Engineer: What is the target?

Analyst: An acetyltransferase from Cyanobacteriota, or possibly one domain of it. The site is mostly helical, mixing hydrophobic and charged side chains. Every structure and outcome here is computed, not measured.

Engineer: The target sequence is: MANSDNATPDTNDITPQDVADTIEELQQYRERLLNETLNTAQRAKMKKSAVLKKLEPELERIDAILEQLRNRQAELTQNN

The starting antibody Fv is: VH: QVQLVQSGAEVKKPGASVKVSCKASGYTFELYIMHWVRQAPGQGLEWMGEIFPLNDETNYNEKFKSRVTMTRDTSTSTVYMELSSLRSEDTAVYYCARFDFALSSLLWGQGTTVTVSS VL: DIQMTQSPSSLSASVGDRVTITCRASQGVLFMLAWYQQKPGKAPKLLIYSADKLETGVPSRFSGSGSGTDFTFTISSLQPEDIATYYCQQSFGLPFTFGQGTKLEIK

The predicted pose of the binder on its target:
Amino acid sequence: MANSDNATPDTNDITPQDVADTIEELQQYRERLLNETLNTAQRAKMKKSAVLKKLEPELERIDAILEQLRNRQAELTQNN
Amino acid sequence: QVQLVQSGAEVKKPGASVKVSCKASGYTFELYIMHWVRQAPGQGLEWMGEIFPLNDETNYNEKFKSRVTMTRDTSTSTVYMELSSLRSEDTAVYYCARFDFALSSLLWGQGTTVTVSS
Amino acid sequence: DIQMTQSPSSLSASVGDRVTITCRASQGVLFMLAWYQQKPGKAPKLLIYSADKLETGVPSRFSGSGSGTDFTFTISSLQPEDIATYYCQQSFGLPFTFGQGTKLEIK
């Protein structure tokens, strides 16, 4: 039986921990981006809002991914 | 241990479509962004787009947006890139690549050669 | 789009030489710059990530430096197996973009 040998590693084996680990990775990536951008602004004596505007598209993309990961995490916790 | 294994070489006529596959293993397929990059003979690398397998959302390079479709099959851990209305200048090697957050960089498949000729 | 400009487009050097390749971004990309080595018929191979960090298994003669817009890739003592084309790539924003490549040959 194909499912008995755990040969479906790609679809139904996502665990809450898998999602939590990926969220942590992406949060660390996001934090590094934000911190480096703000440090650059401080060293150049620029307004934080001006430099954050340049980063905003990438942060929005990252946050959309995080939202999807958190939604999946909630689903896995509620259902099993 | 991450592996990206792509489908074999293709020869196509102008006006046809090609669909290249990329099977992933060694990581949790749905949770990481997959990218497609191409390289014409003797040329540099050109990003075509990305897909998030968790929700099937895509972002395409504007250059290809009207002709490219990226999809996935979570049951086989496979991503697909389809390019339609092929022209001779679409002759290239097509790579899938997984973005690694810790490395802030791409981990590449072996490439698929697509030749478009009359 | 963020344009990545590599210099030089090609170079020829002798075994043992120090080789330097530069990459300039049209706007700041922070640390989000990678260097890849590509040999004929092969996929690009990651050498340097996050501008200055050496990937596992990559010889220590390879190094990177820079941040923001100006980046440098260095081979401290060129070896025969280093014949390849080298690419920089920014991952700060979509579309990801690559330098045009530097073809390195041994004299």

Analyst: Numbering runs sequentially along each chain. HC and LC mark the binder's heavy and light chains; unmarked residues are the target's. Each mutant is compared with the parent sequence, the best so far.

Engineer: HC Phe99 rests against Tyr29. Does swapping HC phenylalanine 99 to lysine hurt binding?

Analyst: Yes, predicted binding falls sharply. Lysine finds no steady partner, which suggests that the ring's packing against Tyr29 matters.

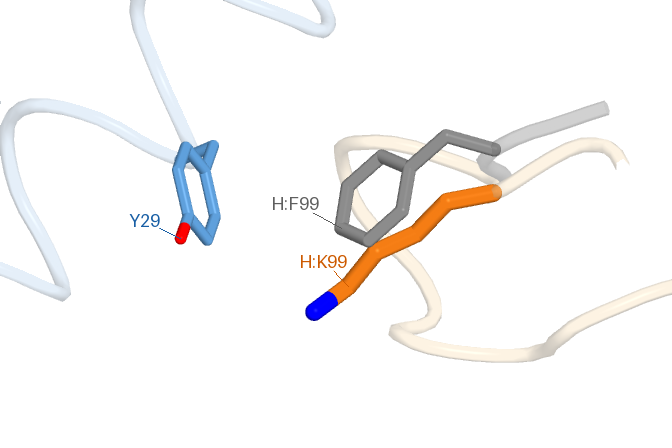
HC phenylalanine 99 to lysine near Tyr29, with the old side chain gray, the new orange and the target blue. Throughout, dashed lines are the polar contacts of just the one model drawn; only those that persist from model to model count as bonds in the text.

Engineer: HC Glu30 forms a salt bridge with Arg72, and HC Leu31 touches Asp18, Val19, Thr22 and Leu69. Do HC glutamate 30 to lysine and leucine 31 to phenylalanine make the association less stable?

Analyst: Yes, it is modelled as less stable. Phenylalanine keeps those contacts, but lysine puts a positive charge beside Arg72. Repulsion plausibly contributes.

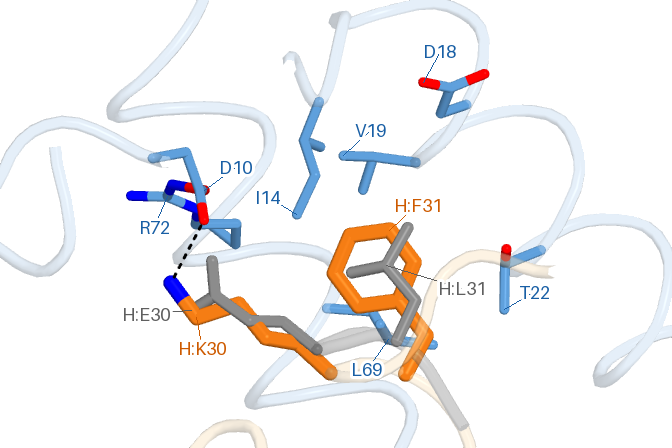
HC glutamate 30 to lysine and leucine 31 to phenylalanine, with Val19, Leu69 and Arg72.

Engineer: HC Asn55 touches Gln68, and HC Phe101 meets Leu26 and Tyr29. Should HC glutamate 30 to leucine, asparagine 55 to aspartate and phenylalanine 101 to tyrosine be avoided?

Analyst: Together, yes: predicted binding drops. Aspartate keeps Gln68, but the Arg72 bridge goes and tyrosine trades Tyr29 for Glu25. Either loss could matter.

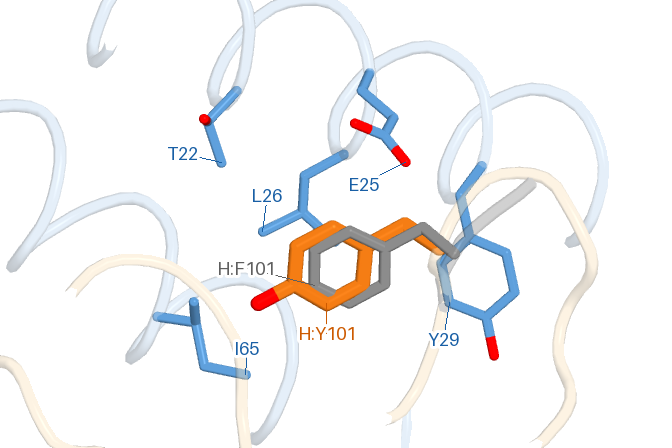
HC phenylalanine 101 to tyrosine, with Glu25, Leu26 and Tyr29.

Engineer: HC Tyr32 hydrogen-bonds to Thr22 and Glu25, HC Leu54 touches Gln68, Leu69 and Arg72, and LC Phe96 has no steady contact. Would HC tyrosine 32 to aspartate, HC leucine 54 to tyrosine and LC phenylalanine 96 to leucine make binding worse or better?

Analyst: Much worse in the prediction, which yields no reliable arrangement of the complex. Aspartate might repel Glu25, but that is conjecture.

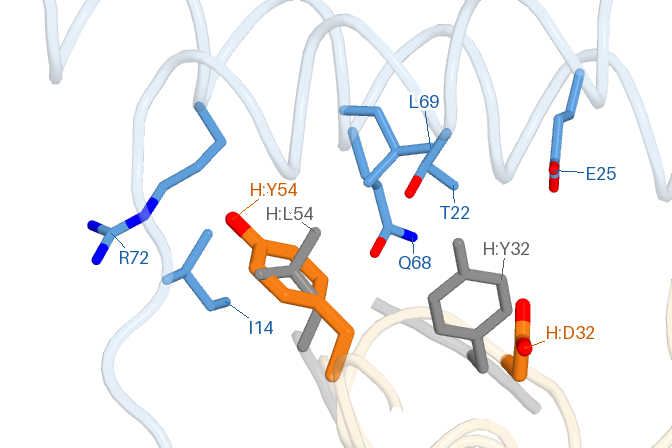
HC tyrosine 32 to aspartate and leucine 54 to tyrosine, with Thr22, Glu25 and Leu69.

Engineer: LC Ser91 grazes Tyr29 and Glu58. Does LC serine 91 to arginine, with HC tyrosine 32 to tryptophan and phenylalanine 99 to valine, hurt binding?

Analyst: Yes, predicted binding suffers badly. The binder shifts and none of the new side chains holds a contact, probably because two anchors disappear at once.

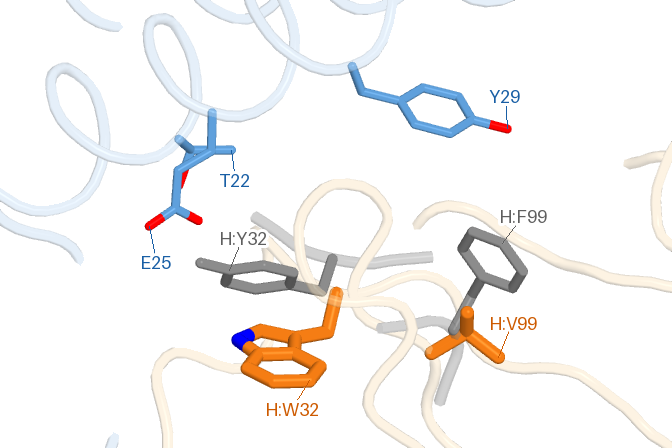
HC tyrosine 32 to tryptophan and phenylalanine 99 to valine, with Thr22, Glu25 and Tyr29.

Engineer: LC Leu30 skims the helix around Glu36, and LC Phe92 touches Leu55. Do LC leucine 30 to alanine, LC phenylalanine 92 to tyrosine and HC phenylalanine 101 to tyrosine destabilize the complex?

Analyst: Yes, computed stability declines. LC Tyr92 adds Leu33, but HC Tyr101 again leaves Tyr29, and HC Tyr32 loses its bond to Thr22. The added hydroxyl at HC 101 may suit this patch poorly.

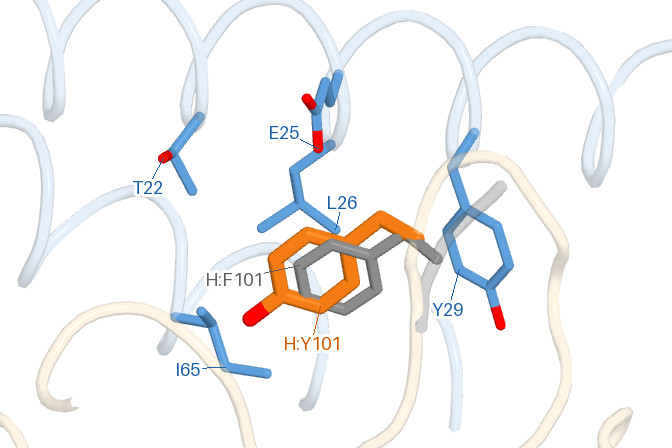
HC phenylalanine 101 to tyrosine, with Thr22, Glu25, Leu26 and Tyr29.

Engineer: LC Phe31 lies against Arg32, Leu33 and Glu36, while LC Gly93 brushes Glu58. Should LC phenylalanine 31 to tyrosine, phenylalanine 92 to tyrosine and glycine 93 to isoleucine be avoided?

Analyst: No, they boost predicted binding, and all three enter the parent sequence. LC Tyr31 keeps Arg32 and Glu36, LC Tyr92 spans Leu33 and Leu55, and the isoleucine makes only glancing contact. Tyrosines may suit this partly polar surface, though no swap earns the credit alone.

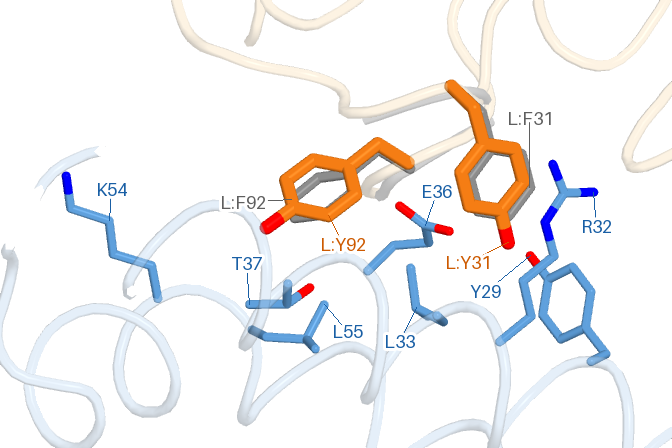
LC phenylalanines 31 and 92 to tyrosine, with Arg32, Leu33, Glu36 and Leu55.

Engineer: HC Phe52 covers Ile65 and Leu69, and LC Ser50 grazes Arg32. Would HC phenylalanine 52 to tryptophan and LC serine 50 to isoleucine make binding worse or better?

Analyst: Far worse, as modelled. Both contact the same partners, but the Arg72 bridge and neighbouring contacts with Ile65 and Leu69 vanish. The extra bulk may displace those neighbours.

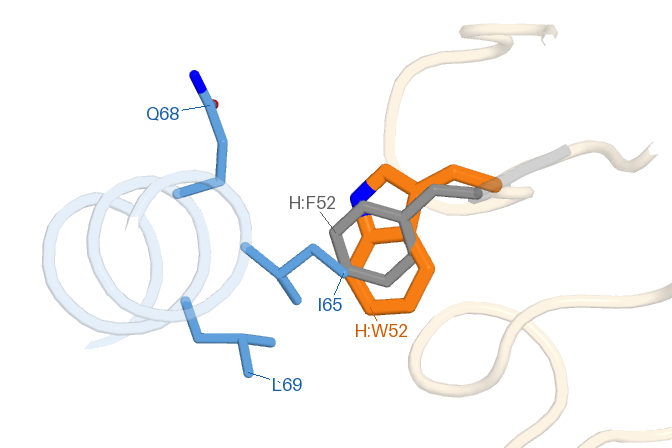
HC phenylalanine 52 to tryptophan, with Ile65, Gln68 and Leu69.

Engineer: HC Ile33 touches Ile65. Does HC isoleucine 33 to leucine hurt binding?

Analyst: No, it is predicted to help, and it carries forward. Leucine keeps Ile65, while LC Ile93 and the LC Leu94 backbone engage Glu58. Its different branching may let the binder settle more snugly.

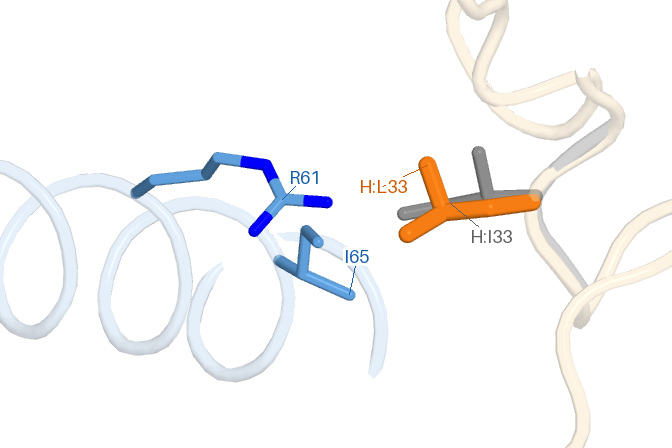
HC isoleucine 33 to leucine, with Arg61 and Ile65.

Engineer: LC Leu94 also leans on Arg61, and LC Ser91 skims Tyr29. Do LC serine 91 to tryptophan and leucine 94 to aspartate make the association less stable?

Analyst: Yes, much less stable in the model. Tryptophan adds no real packing, and aspartate loses both partners instead of pairing with Arg61. Nearby Glu58 may repel it.

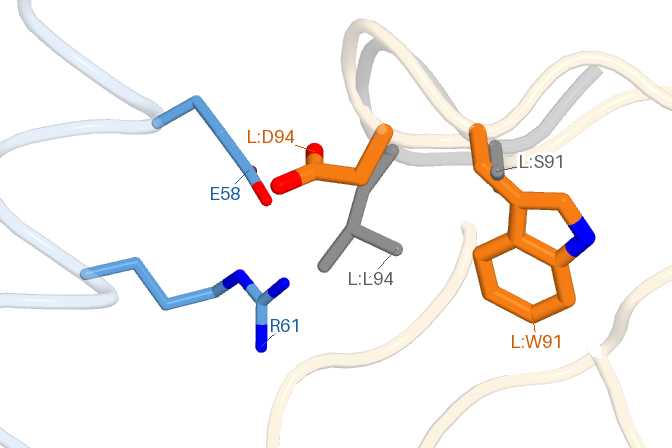
LC serine 91 to tryptophan and leucine 94 to aspartate, with Glu58 and Arg61.

Engineer: HC Tyr32 still holds Thr22 and Glu25, and LC Tyr92 spans Leu33 and Leu55. Should HC tyrosine 32 to asparagine and LC tyrosine 92 to alanine be avoided?

Analyst: As a pair, yes: predicted binding plunges. Both replacements lose those partners, probably through lack of reach.

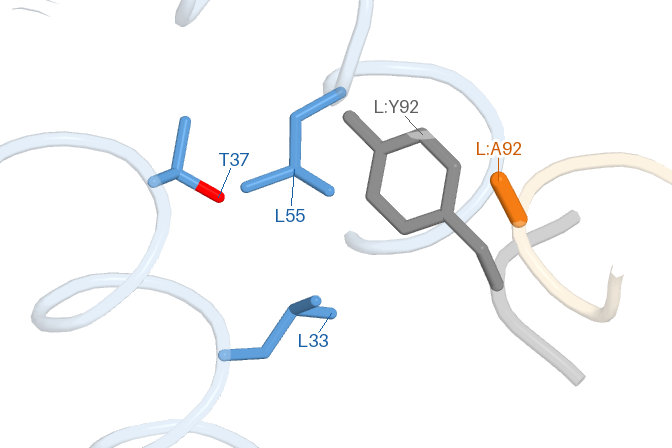
LC tyrosine 92 to alanine, with Leu33, Thr37 and Leu55.

Engineer: HC Leu106 has no steady contact, and LC Tyr31 meets Arg32 and Glu36. Would HC leucine 106 to threonine and LC tyrosine 31 to leucine make binding worse or better?

Analyst: The prediction is far worse, with no dependable placement of the binder. The contacts cannot tell us why.

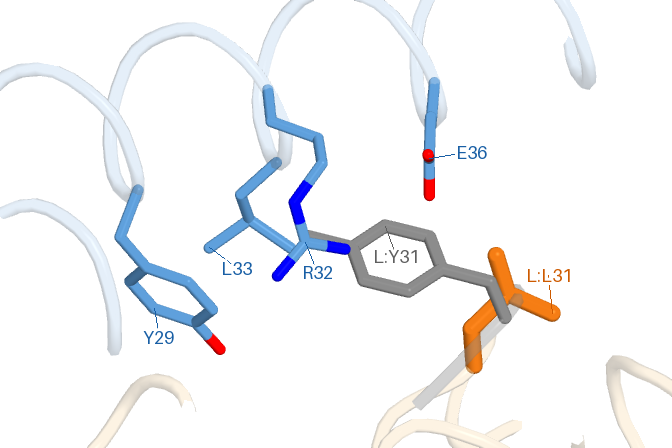
LC tyrosine 31 to leucine, with Arg32, Leu33 and Glu36.

Engineer: HC Phe101 now touches Glu25, Leu26 and Tyr29. Does HC phenylalanine 101 to leucine, with HC tyrosine 32 to arginine and LC tyrosine 31 to threonine, hurt binding?

Analyst: No, predicted binding is essentially unchanged, so the parent sequence stays. Leucine keeps all three contacts. Arginine hydrogen-bonds to Thr22 and forms a salt bridge with Glu25, apparently filling the tyrosine's role. Threonine loses contact, so the LC 31 ring seems dispensable here.

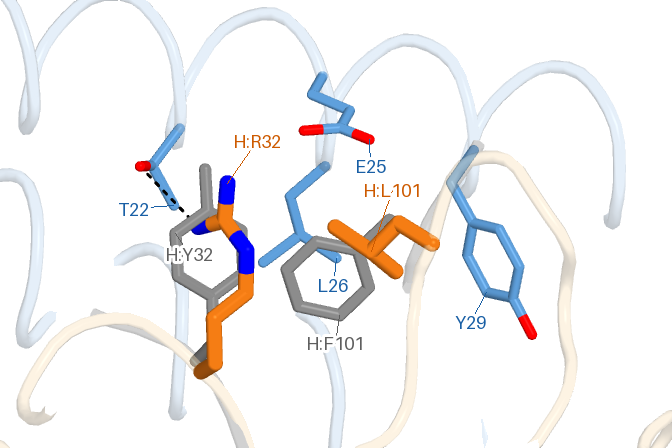
HC tyrosine 32 to arginine and phenylalanine 101 to leucine, with Thr22, Glu25, Leu26 and Tyr29.

Engineer: LC Leu30 now touches Glu36, Thr37 and Thr40, and LC Met32 touches Tyr29. Do LC leucine 30 to alanine and methionine 32 to glutamine destabilize the complex?

Analyst: No, it is computed to be more stable, and both swaps carry forward. Alanine retains only Glu36, while glutamine hydrogen-bonds to Tyr29 and packs against Leu33. HC Ser104 and the HC Phe101 backbone bond to Arg32. These polar links may outweigh lost contacts, including those to Glu58.

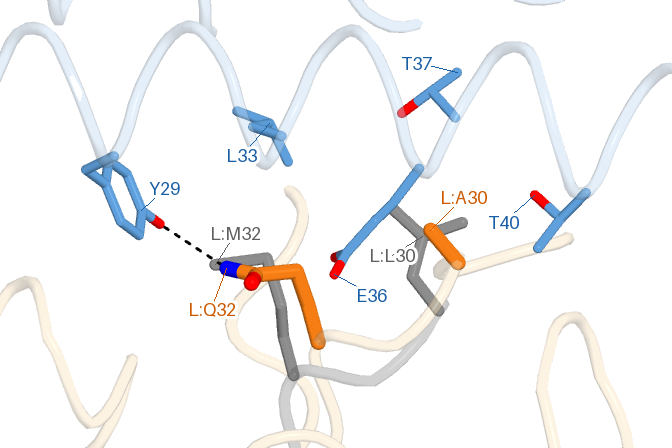
LC leucine 30 to alanine and methionine 32 to glutamine, with Tyr29, Leu33 and Glu36.

Engineer: HC Glu30 still pairs with Arg72. LC Val29 has no steady contact, and LC Tyr31 now touches Glu36 and Thr40 and hydrogen-bonds to Arg43. Should HC glutamate 30 to leucine, LC valine 29 to isoleucine and LC tyrosine 31 to lysine be avoided?

Analyst: Not necessarily; they are predicted to be neutral and are not kept. Leucine packs against Thr11 and Ile14, lysine retains Glu36, and isoleucine finds no partner. The Arg72 and Arg43 links therefore seem nonessential in this combination.

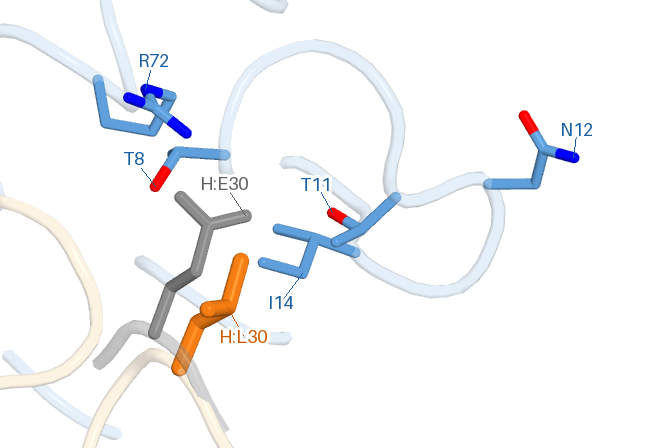
HC glutamate 30 to leucine, with Thr11, Ile14 and Arg72.

Engineer: Which design comes out best?

Analyst: The one with HC Leu33 and LC Ala30, Tyr31, Gln32, Tyr92 and Ile93. It is predicted to bind far better than the start, with a confidently modelled interface.

Its sequence is: VH: QVQLVQSGAEVKKPGASVKVSCKASGYTFELYLMHWVRQAPGQGLEWMGEIFPLNDETNYNEKFKSRVTMTRDTSTSTVYMELSSLRSEDTAVYYCARFDFALSSLLWGQGTTVTVSS VL: DIQMTQSPSSLSASVGDRVTITCRASQGVAYQLAWYQQKPGKAPKLLIYSADKLETGVPSRFSGSGSGTDFTFTISSLQPEDIATYYCQQSYILPFTFGQGTKLEIK

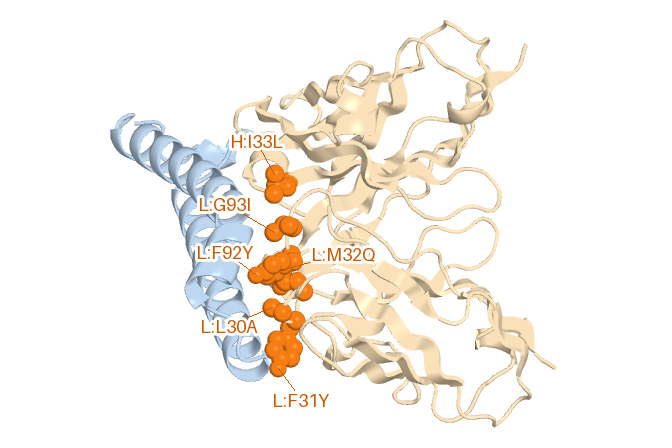
The final complex, with the target pale blue, the binder pale orange and side chains that differ from the start as orange spheres.

Engineer: What does this target want from a binder?

Analyst: The predictions favor hydrophobic packing bordered by hydrogen bonds. Around Tyr29, that means phenylalanine at HC 99, phenylalanine or leucine at HC 101, and glutamine at LC 32. Ile65 and Leu69 suit HC Leu31, Leu33 and Phe52, while Leu33 and Leu55 suit LC Tyr92. Thr22 and Glu25 favor a long hydrogen-bond donor, tyrosine or arginine, at HC 32. HC 30 and LC 31 allow some variation.

The clearest swap to avoid is lysine at HC 99. On weaker evidence from combined swaps, the predictions also disfavor lysine at HC 30, short residues or tryptophan at HC 32, tyrosine at HC 101, extra bulk at HC 52 or LC 91, alanine at LC 92 and aspartate at LC 94.